User: The target is a response regulatory domain-containing protein from unclassified Acidobacteriota, possibly just one domain of it, and the binder is a nanobody.

Target: MEPRPTLLVAEPEPLQALSVRKLVLETGKFNVLTAHSTREGVDIFHLFPNITAAILVGESEIDCDKVASAIKGATDKAPVIYLHASIGGRCTRADHDLSSHEPEALLELVRSLFGDPRQIESPSKCA

Starting nanobody: QVQLQESGGGLVQAGGSLRLSCAVSGITVSTYSLYWYRQAPGKQRELVAIITLSGETIYADSAKGRFTISRDNTKNTVYLQMDNLKPEDTAVYYCNAYRGDDDYWGQGTQVTVSS

Co-folded model of the target and the binder:
């Protein structure tokens, strides 16, 4: 049985310790590692360099280009998805750019890139 | 004014356990990313464990399954429970609290694991 894809999500700390993006992605059966600062993002990536993708929200605690540079410096196999929060936000190292206000569009992009993990939940007894 | 003070280190035989504490004053630990690092003589400082801002714990491969990072918000204290210790765990252990421009370090506590 193949393991679920693991996504690194770097986003500001949610007010009630609930991340809408983490919830949506985990409902879609992706594993999520959550970082809430540039340093957490870089440090978690170094501990888990085999992530499937990184999802970086462009808000005050998260410098997308710094996290993306750490990832791109170590591997070319983990795409970087930038979620822009405001007008003029940029991440030059990102491979994709979506609005941070559309978490369902994020789930659809991740499925299109990596497949739908719910399709593999069928029991292994058929093989 | 911000102070991180590690304690609980010492000499222990291989296979033994130690619990490190990091007493923190001047900040509230629940609002910081919390780290344990270690540095053996002649080696670079290495990350051992993280508690993220959301409370998730993440471990280096060398620590996974043997060490447990935790915090007690009422005591404003960070812990590292170290079980099944090996001589290669011998190092000075540092706690670190980080948020934005704030990067606070303790002075470290020595852990020595004899064979």

How does this design sit?

Advisor: Every structure and binding effect here is a model's prediction, with no assay behind it. Numbering is sequential along each chain, not by an antibody scheme.

The nanobody covers the target helix carrying R39, E40, D43, I44 and L47. Binder Y37 and N96 hydrogen-bond to R39, D103 forms a salt bridge with it, and Y35 and Y98 lie against it. Binder S33 hydrogen-bonds to target E40, and Y35 to target D43. In CDR2, I50 and I58 meet the hydrophobic patch of target I44, L47 and F48, while L53 and S54 touch target H36 and E56 pairs with target K22.

User: What happens with T to L at position 52 and N to Q at position 96?

Advisor: Predicted affinity decreases sharply. In the starting design, our incumbent, T52 in CDR2 rests against target E40 and N96 in CDR3 hydrogen-bonds to target R39. Both replacements are larger and may crowd the helix, but the mutant has no reliable pose to show which is responsible.

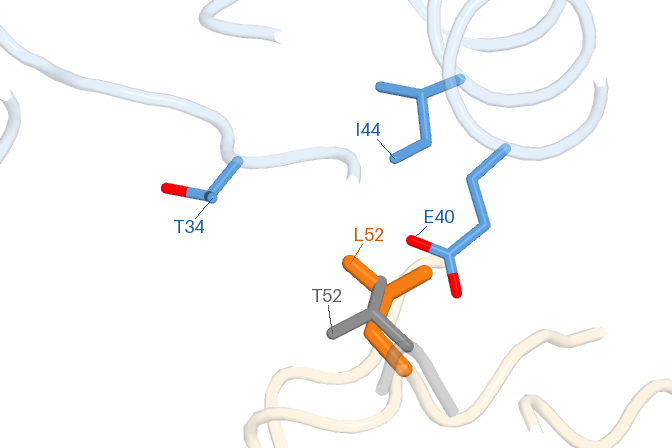
T to L at position 52, overlaid on the incumbent's pose near target T34, E40 and I44, with the old side chain gray, the new one orange and target residues blue. In every panel, a dashed line is a polar contact in that particular model; a bond that most other predictions lack is treated as absent in the text.

User: And Y to R at position 98?

Advisor: This is predicted to impair binding. Y98 in CDR3 lies against target R39. The new contacts are uncertain, but arginine here would put positive charges side by side, so repulsion is a reasonable inference.

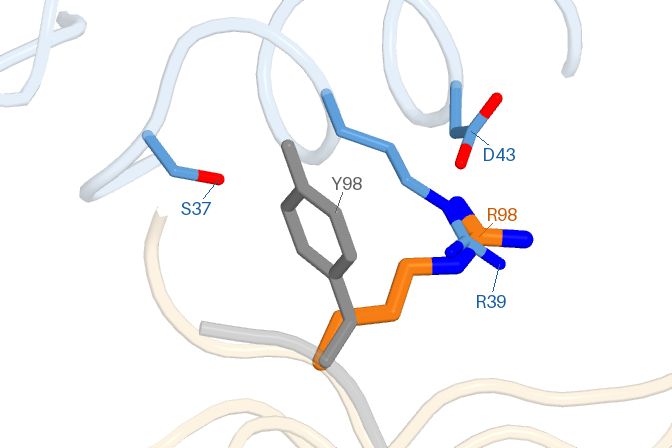
Y to R at position 98, overlaid on the incumbent's pose beside target S37, R39 and D43.

User: What about L to Y at position 53 with N to K at position 96?

Advisor: Predicted affinity decreases greatly, and no clear binding arrangement emerges. L53 touches target E13 and H36, and its backbone hydrogen-bonds to E40. Tyrosine may be too bulky there, while lysine replaces a hydrogen-bond partner of target R39 with a like charge. Either could contribute.

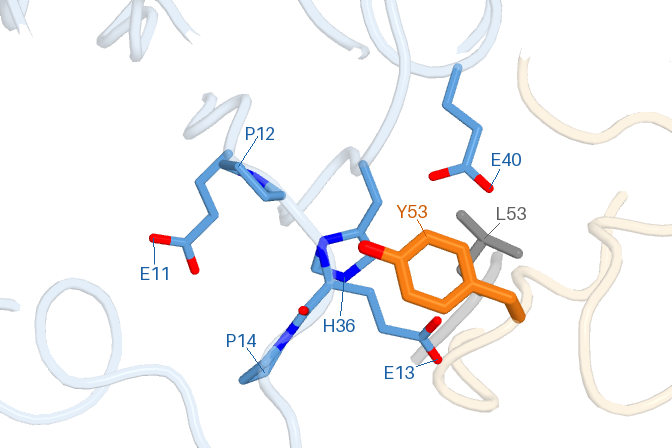
L to Y at position 53, overlaid on the incumbent's pose near target E13, P14, H36 and E40.

User: How does S to D at position 33 fare with D to T at position 103?

Advisor: The pair is predicted to impair binding severely. S33 in CDR1 hydrogen-bonds to target E40, and D103 in CDR3 pairs with target R39. The mutant cannot be placed with confidence, but it plausibly suffers both from putting an acid beside E40 and from removing one beside R39.

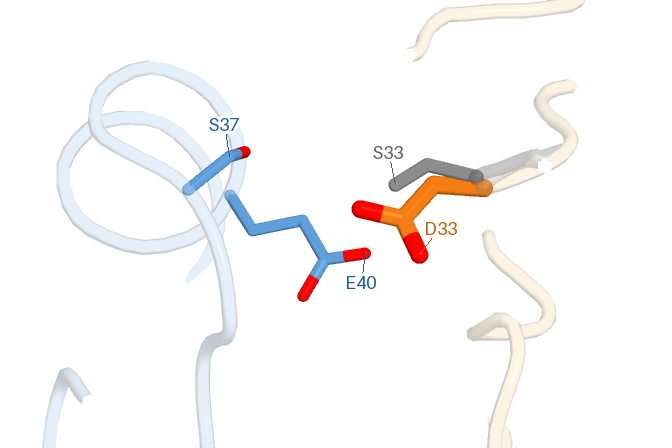
S to D at position 33, overlaid on the incumbent's pose by target S37 and E40.

User: Suppose we change Y to R at position 35 and Y to F at position 98.

Advisor: A large decrease in affinity is predicted, with an unreliable pose. Y35 in CDR1 lies against target R39 and D43 and hydrogen-bonds to the latter. Arginine might suit D43 yet repel R39. Position 98, also against R39, loses only a hydroxyl, though its share cannot be separated.

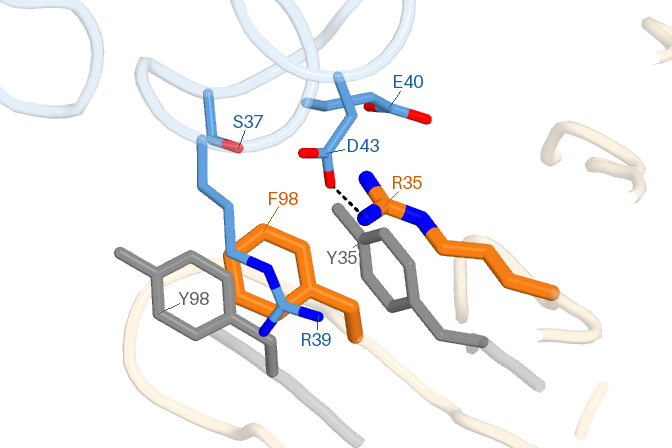
Y to R at position 35 and Y to F at position 98, with target S37, R39, E40 and D43.

User: What does L to S at position 53 do?

Advisor: It is predicted to impair binding heavily. Serine is small and polar, so it probably cannot replace leucine's packing on target E13 and H36. That is an inference, since the mutant's placement is uncertain.

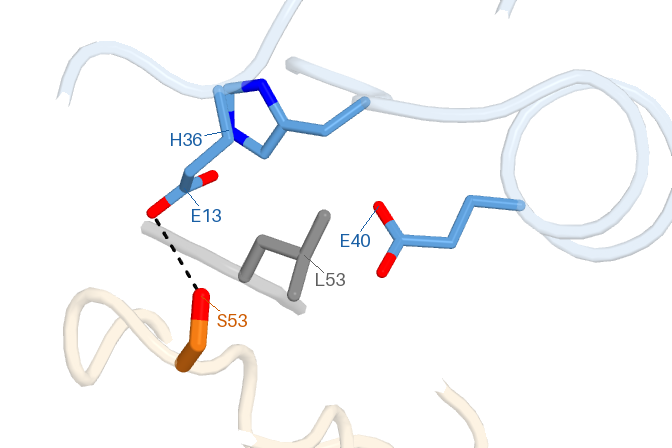
L to S at position 53, with target E13, H36 and E40.

User: And E to D at position 56?

Advisor: Predicted affinity increases, making this the incumbent. E56 has a salt bridge with target K22 and a hydrogen bond to the backbone of T34, whereas the shorter aspartate only grazes both. These contacts do not explain the gain.

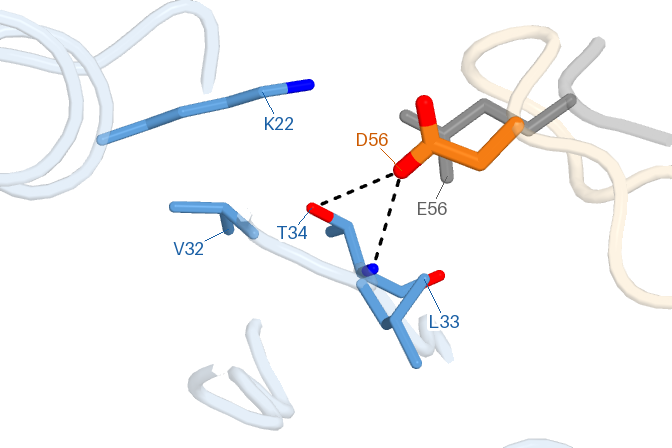
E to D at position 56, with target K22, V32, L33 and T34.

User: What about L to Y at position 53 alone?

Advisor: Predicted affinity decreases steeply. The incumbent's L53 rests on target H36, and the tyrosine mutant finds no dependable pose. Given the serine result, this site seems to favor a medium-sized hydrophobic side chain.

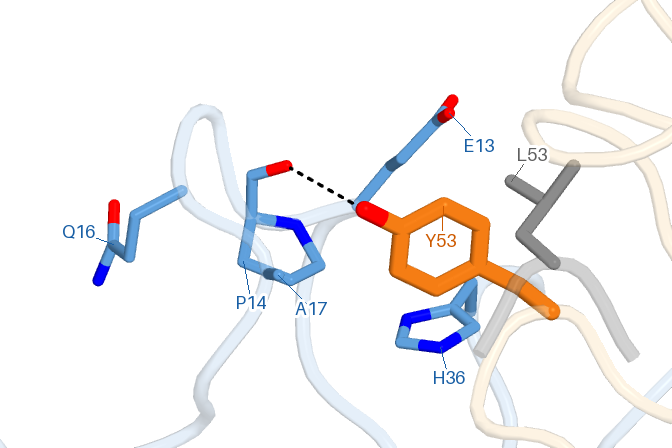
L to Y at position 53, with target E13, P14, Q16, A17 and H36.

User: How about S to N at position 54 and N to H at position 96?

Advisor: Together they are predicted to impair binding greatly. S54 in CDR2 hydrogen-bonds to target H36, as N96 does to target R39. Larger polar groups may not preserve that geometry, but the pose is too doubtful to tell.

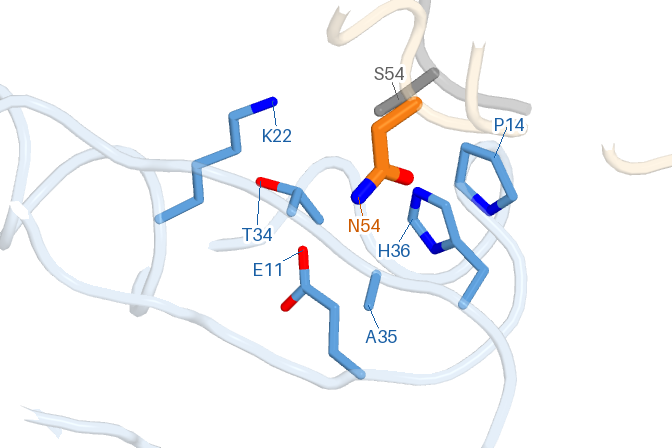
S to N at position 54, overlaid on the incumbent's pose near target K22, T34, A35 and H36.

User: And S to E at position 33 with T to S at position 52?

Advisor: Affinity is predicted to decrease. Both original residues contact target E40. Glutamate could repel it, and serine lacks threonine's methyl group for packing. With no trustworthy pose, both explanations stay tentative.

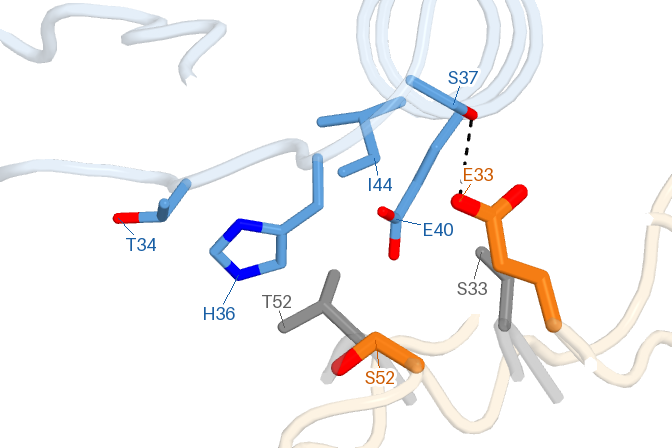
S to E at position 33 and T to S at position 52, with target H36, S37, E40 and I44.

User: What comes of I to F at position 58 and G to E at position 100?

Advisor: Predicted affinity increases greatly, and both carry forward. The incumbent's I58 touches target I44 and L47, while F58 reaches L33, I44 and F48. In CDR3, G100 has no lasting contact and E100 just brushes target S60 and E61. The ring may fill the hydrophobic patch better, though neither mutation is tested alone.

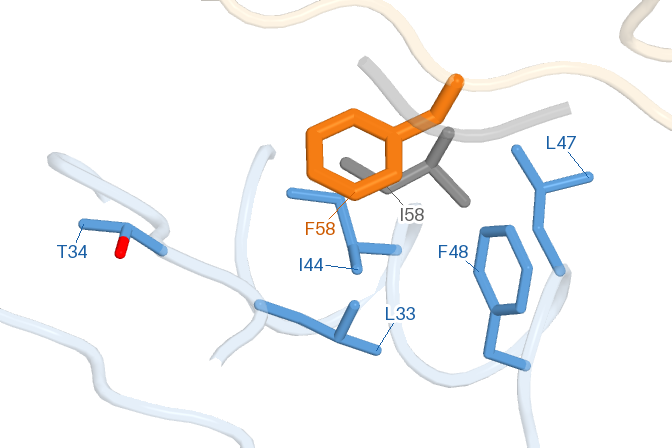
I to F at position 58, with target L33, T34, I44, L47 and F48.

User: What about D to Q at position 56 and Y to L at position 98?

Advisor: This mutant is predicted to improve binding and becomes the incumbent. D56, by now paired with target R21, gives way to a glutamine that hydrogen-bonds to the backbone of target V32 and T34 and rests on L33. A neutral amide can both donate and accept hydrogen bonds, which may suit this strand. L98 keeps tyrosine's contact with target R39.

Elsewhere, binder E100 gains packing on target S37 and hydrogen bonds to T38. Binder S33 stops packing on E40, Y35 stops packing on R39, and L53 loses its backbone bond to E40. The credit cannot be divided between the mutations.

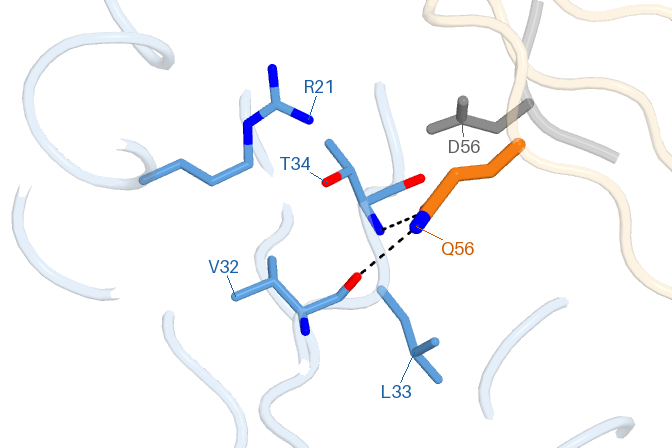
D to Q at position 56, with target R21, V32, L33 and T34.

User: And L to F at position 98 with D to Y at position 103?

Advisor: Predicted affinity decreases drastically, and the pose becomes uncertain. Both original residues contact target R39. Tyrosine cannot keep D103's salt bridge, a plausible cause, although phenylalanine may contribute too.

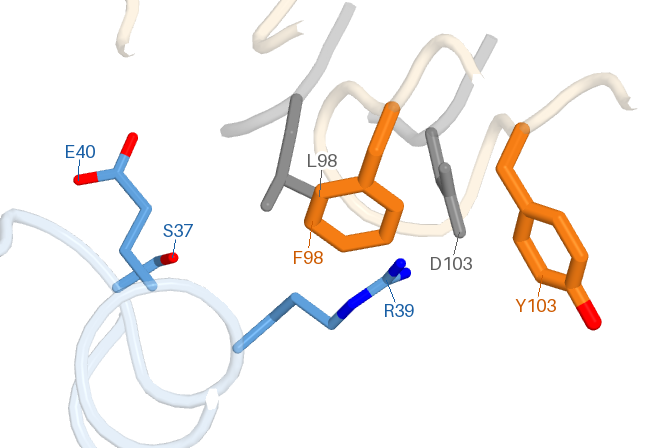
L to F at position 98 and D to Y at position 103, with target S37, R39 and E40.

User: How do T to L at position 28 and E to H at position 100 compare?

Advisor: Predicted affinity is essentially unchanged, so the incumbent stays. Position 28 in CDR1 has no steady target contact either way. H100 keeps the contact with target E61 but loses those with S37 and T38. Meanwhile, binder F58 gains contact with target F48, and T52 loses E40. Glutamate's hydrogen bonds appear dispensable, or their loss is offset.

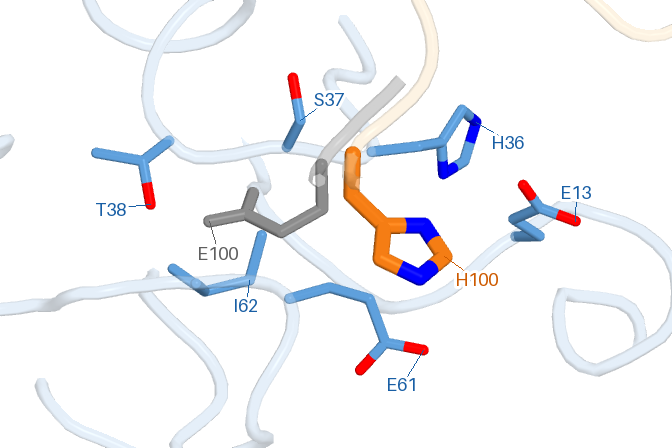
E to H at position 100, with target S37, T38, E61 and I62.

User: What of S to D at position 33 with Y to N at position 59?

Advisor: These are predicted to impair binding severely, leaving no convincing pose. S33 hydrogen-bonds to target E40, while Y59 in CDR2 only skims target L47. Repulsion from E40 would fit every acidic mutant at position 33, though each carries another mutation.

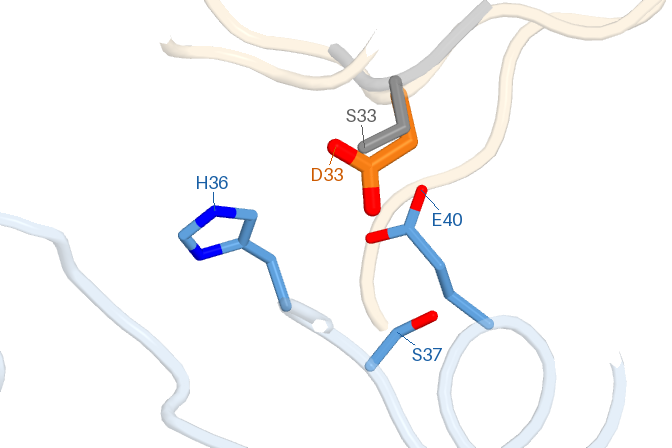
S to D at position 33, overlaid on the incumbent's pose near target H36, S37 and E40.

User: And L to F at position 53 with D to E at position 101?

Advisor: Predicted affinity decreases by a wide margin. L53 touches target P14 and H36, whereas F53 touches E13 and H36. In CDR3, position 101 loses its faint contact with target E61. Binder Q56 also loses its bond to V32, and E100 its hold on S37 and the T38 backbone. The ring may displace the nanobody, though its effect is not isolated.

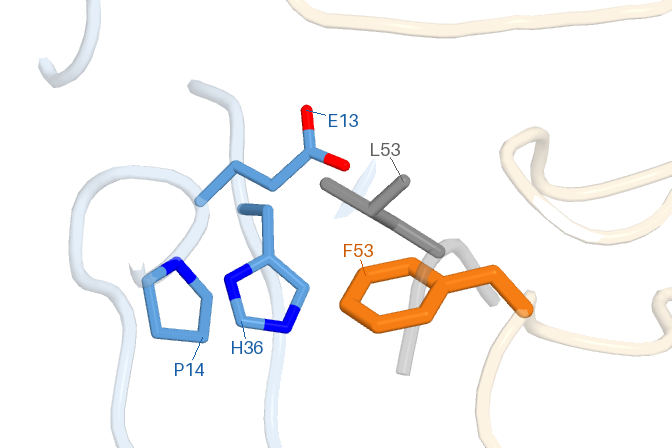
L to F at position 53, with target E13, P14 and H36.

User: What does Y to F at position 59 do?

Advisor: Predicted affinity stays about level, and the incumbent remains. Either ring barely reaches target L47, so the hydroxyl seems unimportant.

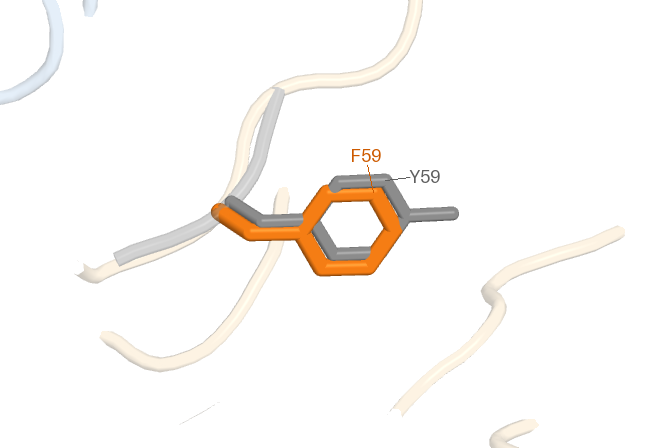
Y to F at position 59, with no target residue close enough to be drawn.

User: Which design is best overall?

Advisor: The incumbent, carrying E to Q at position 56, I to F at position 58, Y to L at position 98 and G to E at position 100. Its interface is confidently modelled, and it is predicted to improve binding greatly over the start.

Its sequence: QVQLQESGGGLVQAGGSLRLSCAVSGITVSTYSLYWYRQAPGKQRELVAIITLSGQTFYADSAKGRFTISRDNTKNTVYLQMDNLKPEDTAVYYCNALREDDDYWGQGTQVTVSS

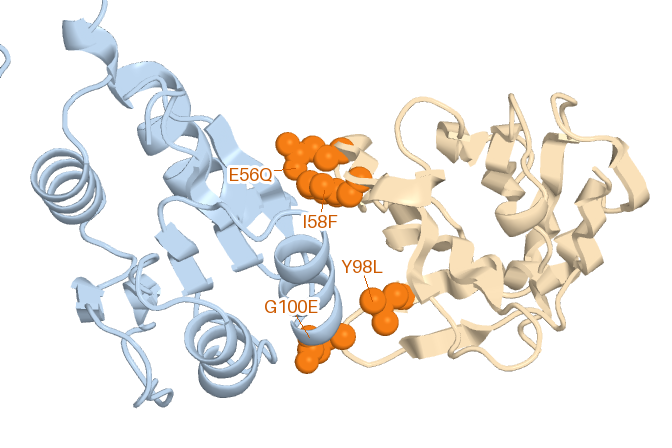
The whole final complex, with the target pale blue, the binder pale orange and side chains that differ from the start as orange spheres.

User: What does this target want from a binder?

Advisor: The predictions favor surrounding target R39 with hydrogen-bond partners at binder Y37 and N96, an acid at D103 and uncharged packing at L98. They favor small neutral S33 and T52 by target E40, Y35 bonding to D43, and leucine at 53 with serine at 54 against H36.

Binder L47, I50 and an aromatic F58 cover the hydrophobic patch of target L33, I44 and L47, while the amide of Q56 meets the neighboring strand's backbone. Positions 28, 59 and 100 tolerate some change.

The predictions argue against positive charge near R39, acids facing E40, losing the D103 salt bridge, and serine or aromatic rings at position 53. The warnings at 53 and against arginine at 98 are firmest, because they rest on single mutations.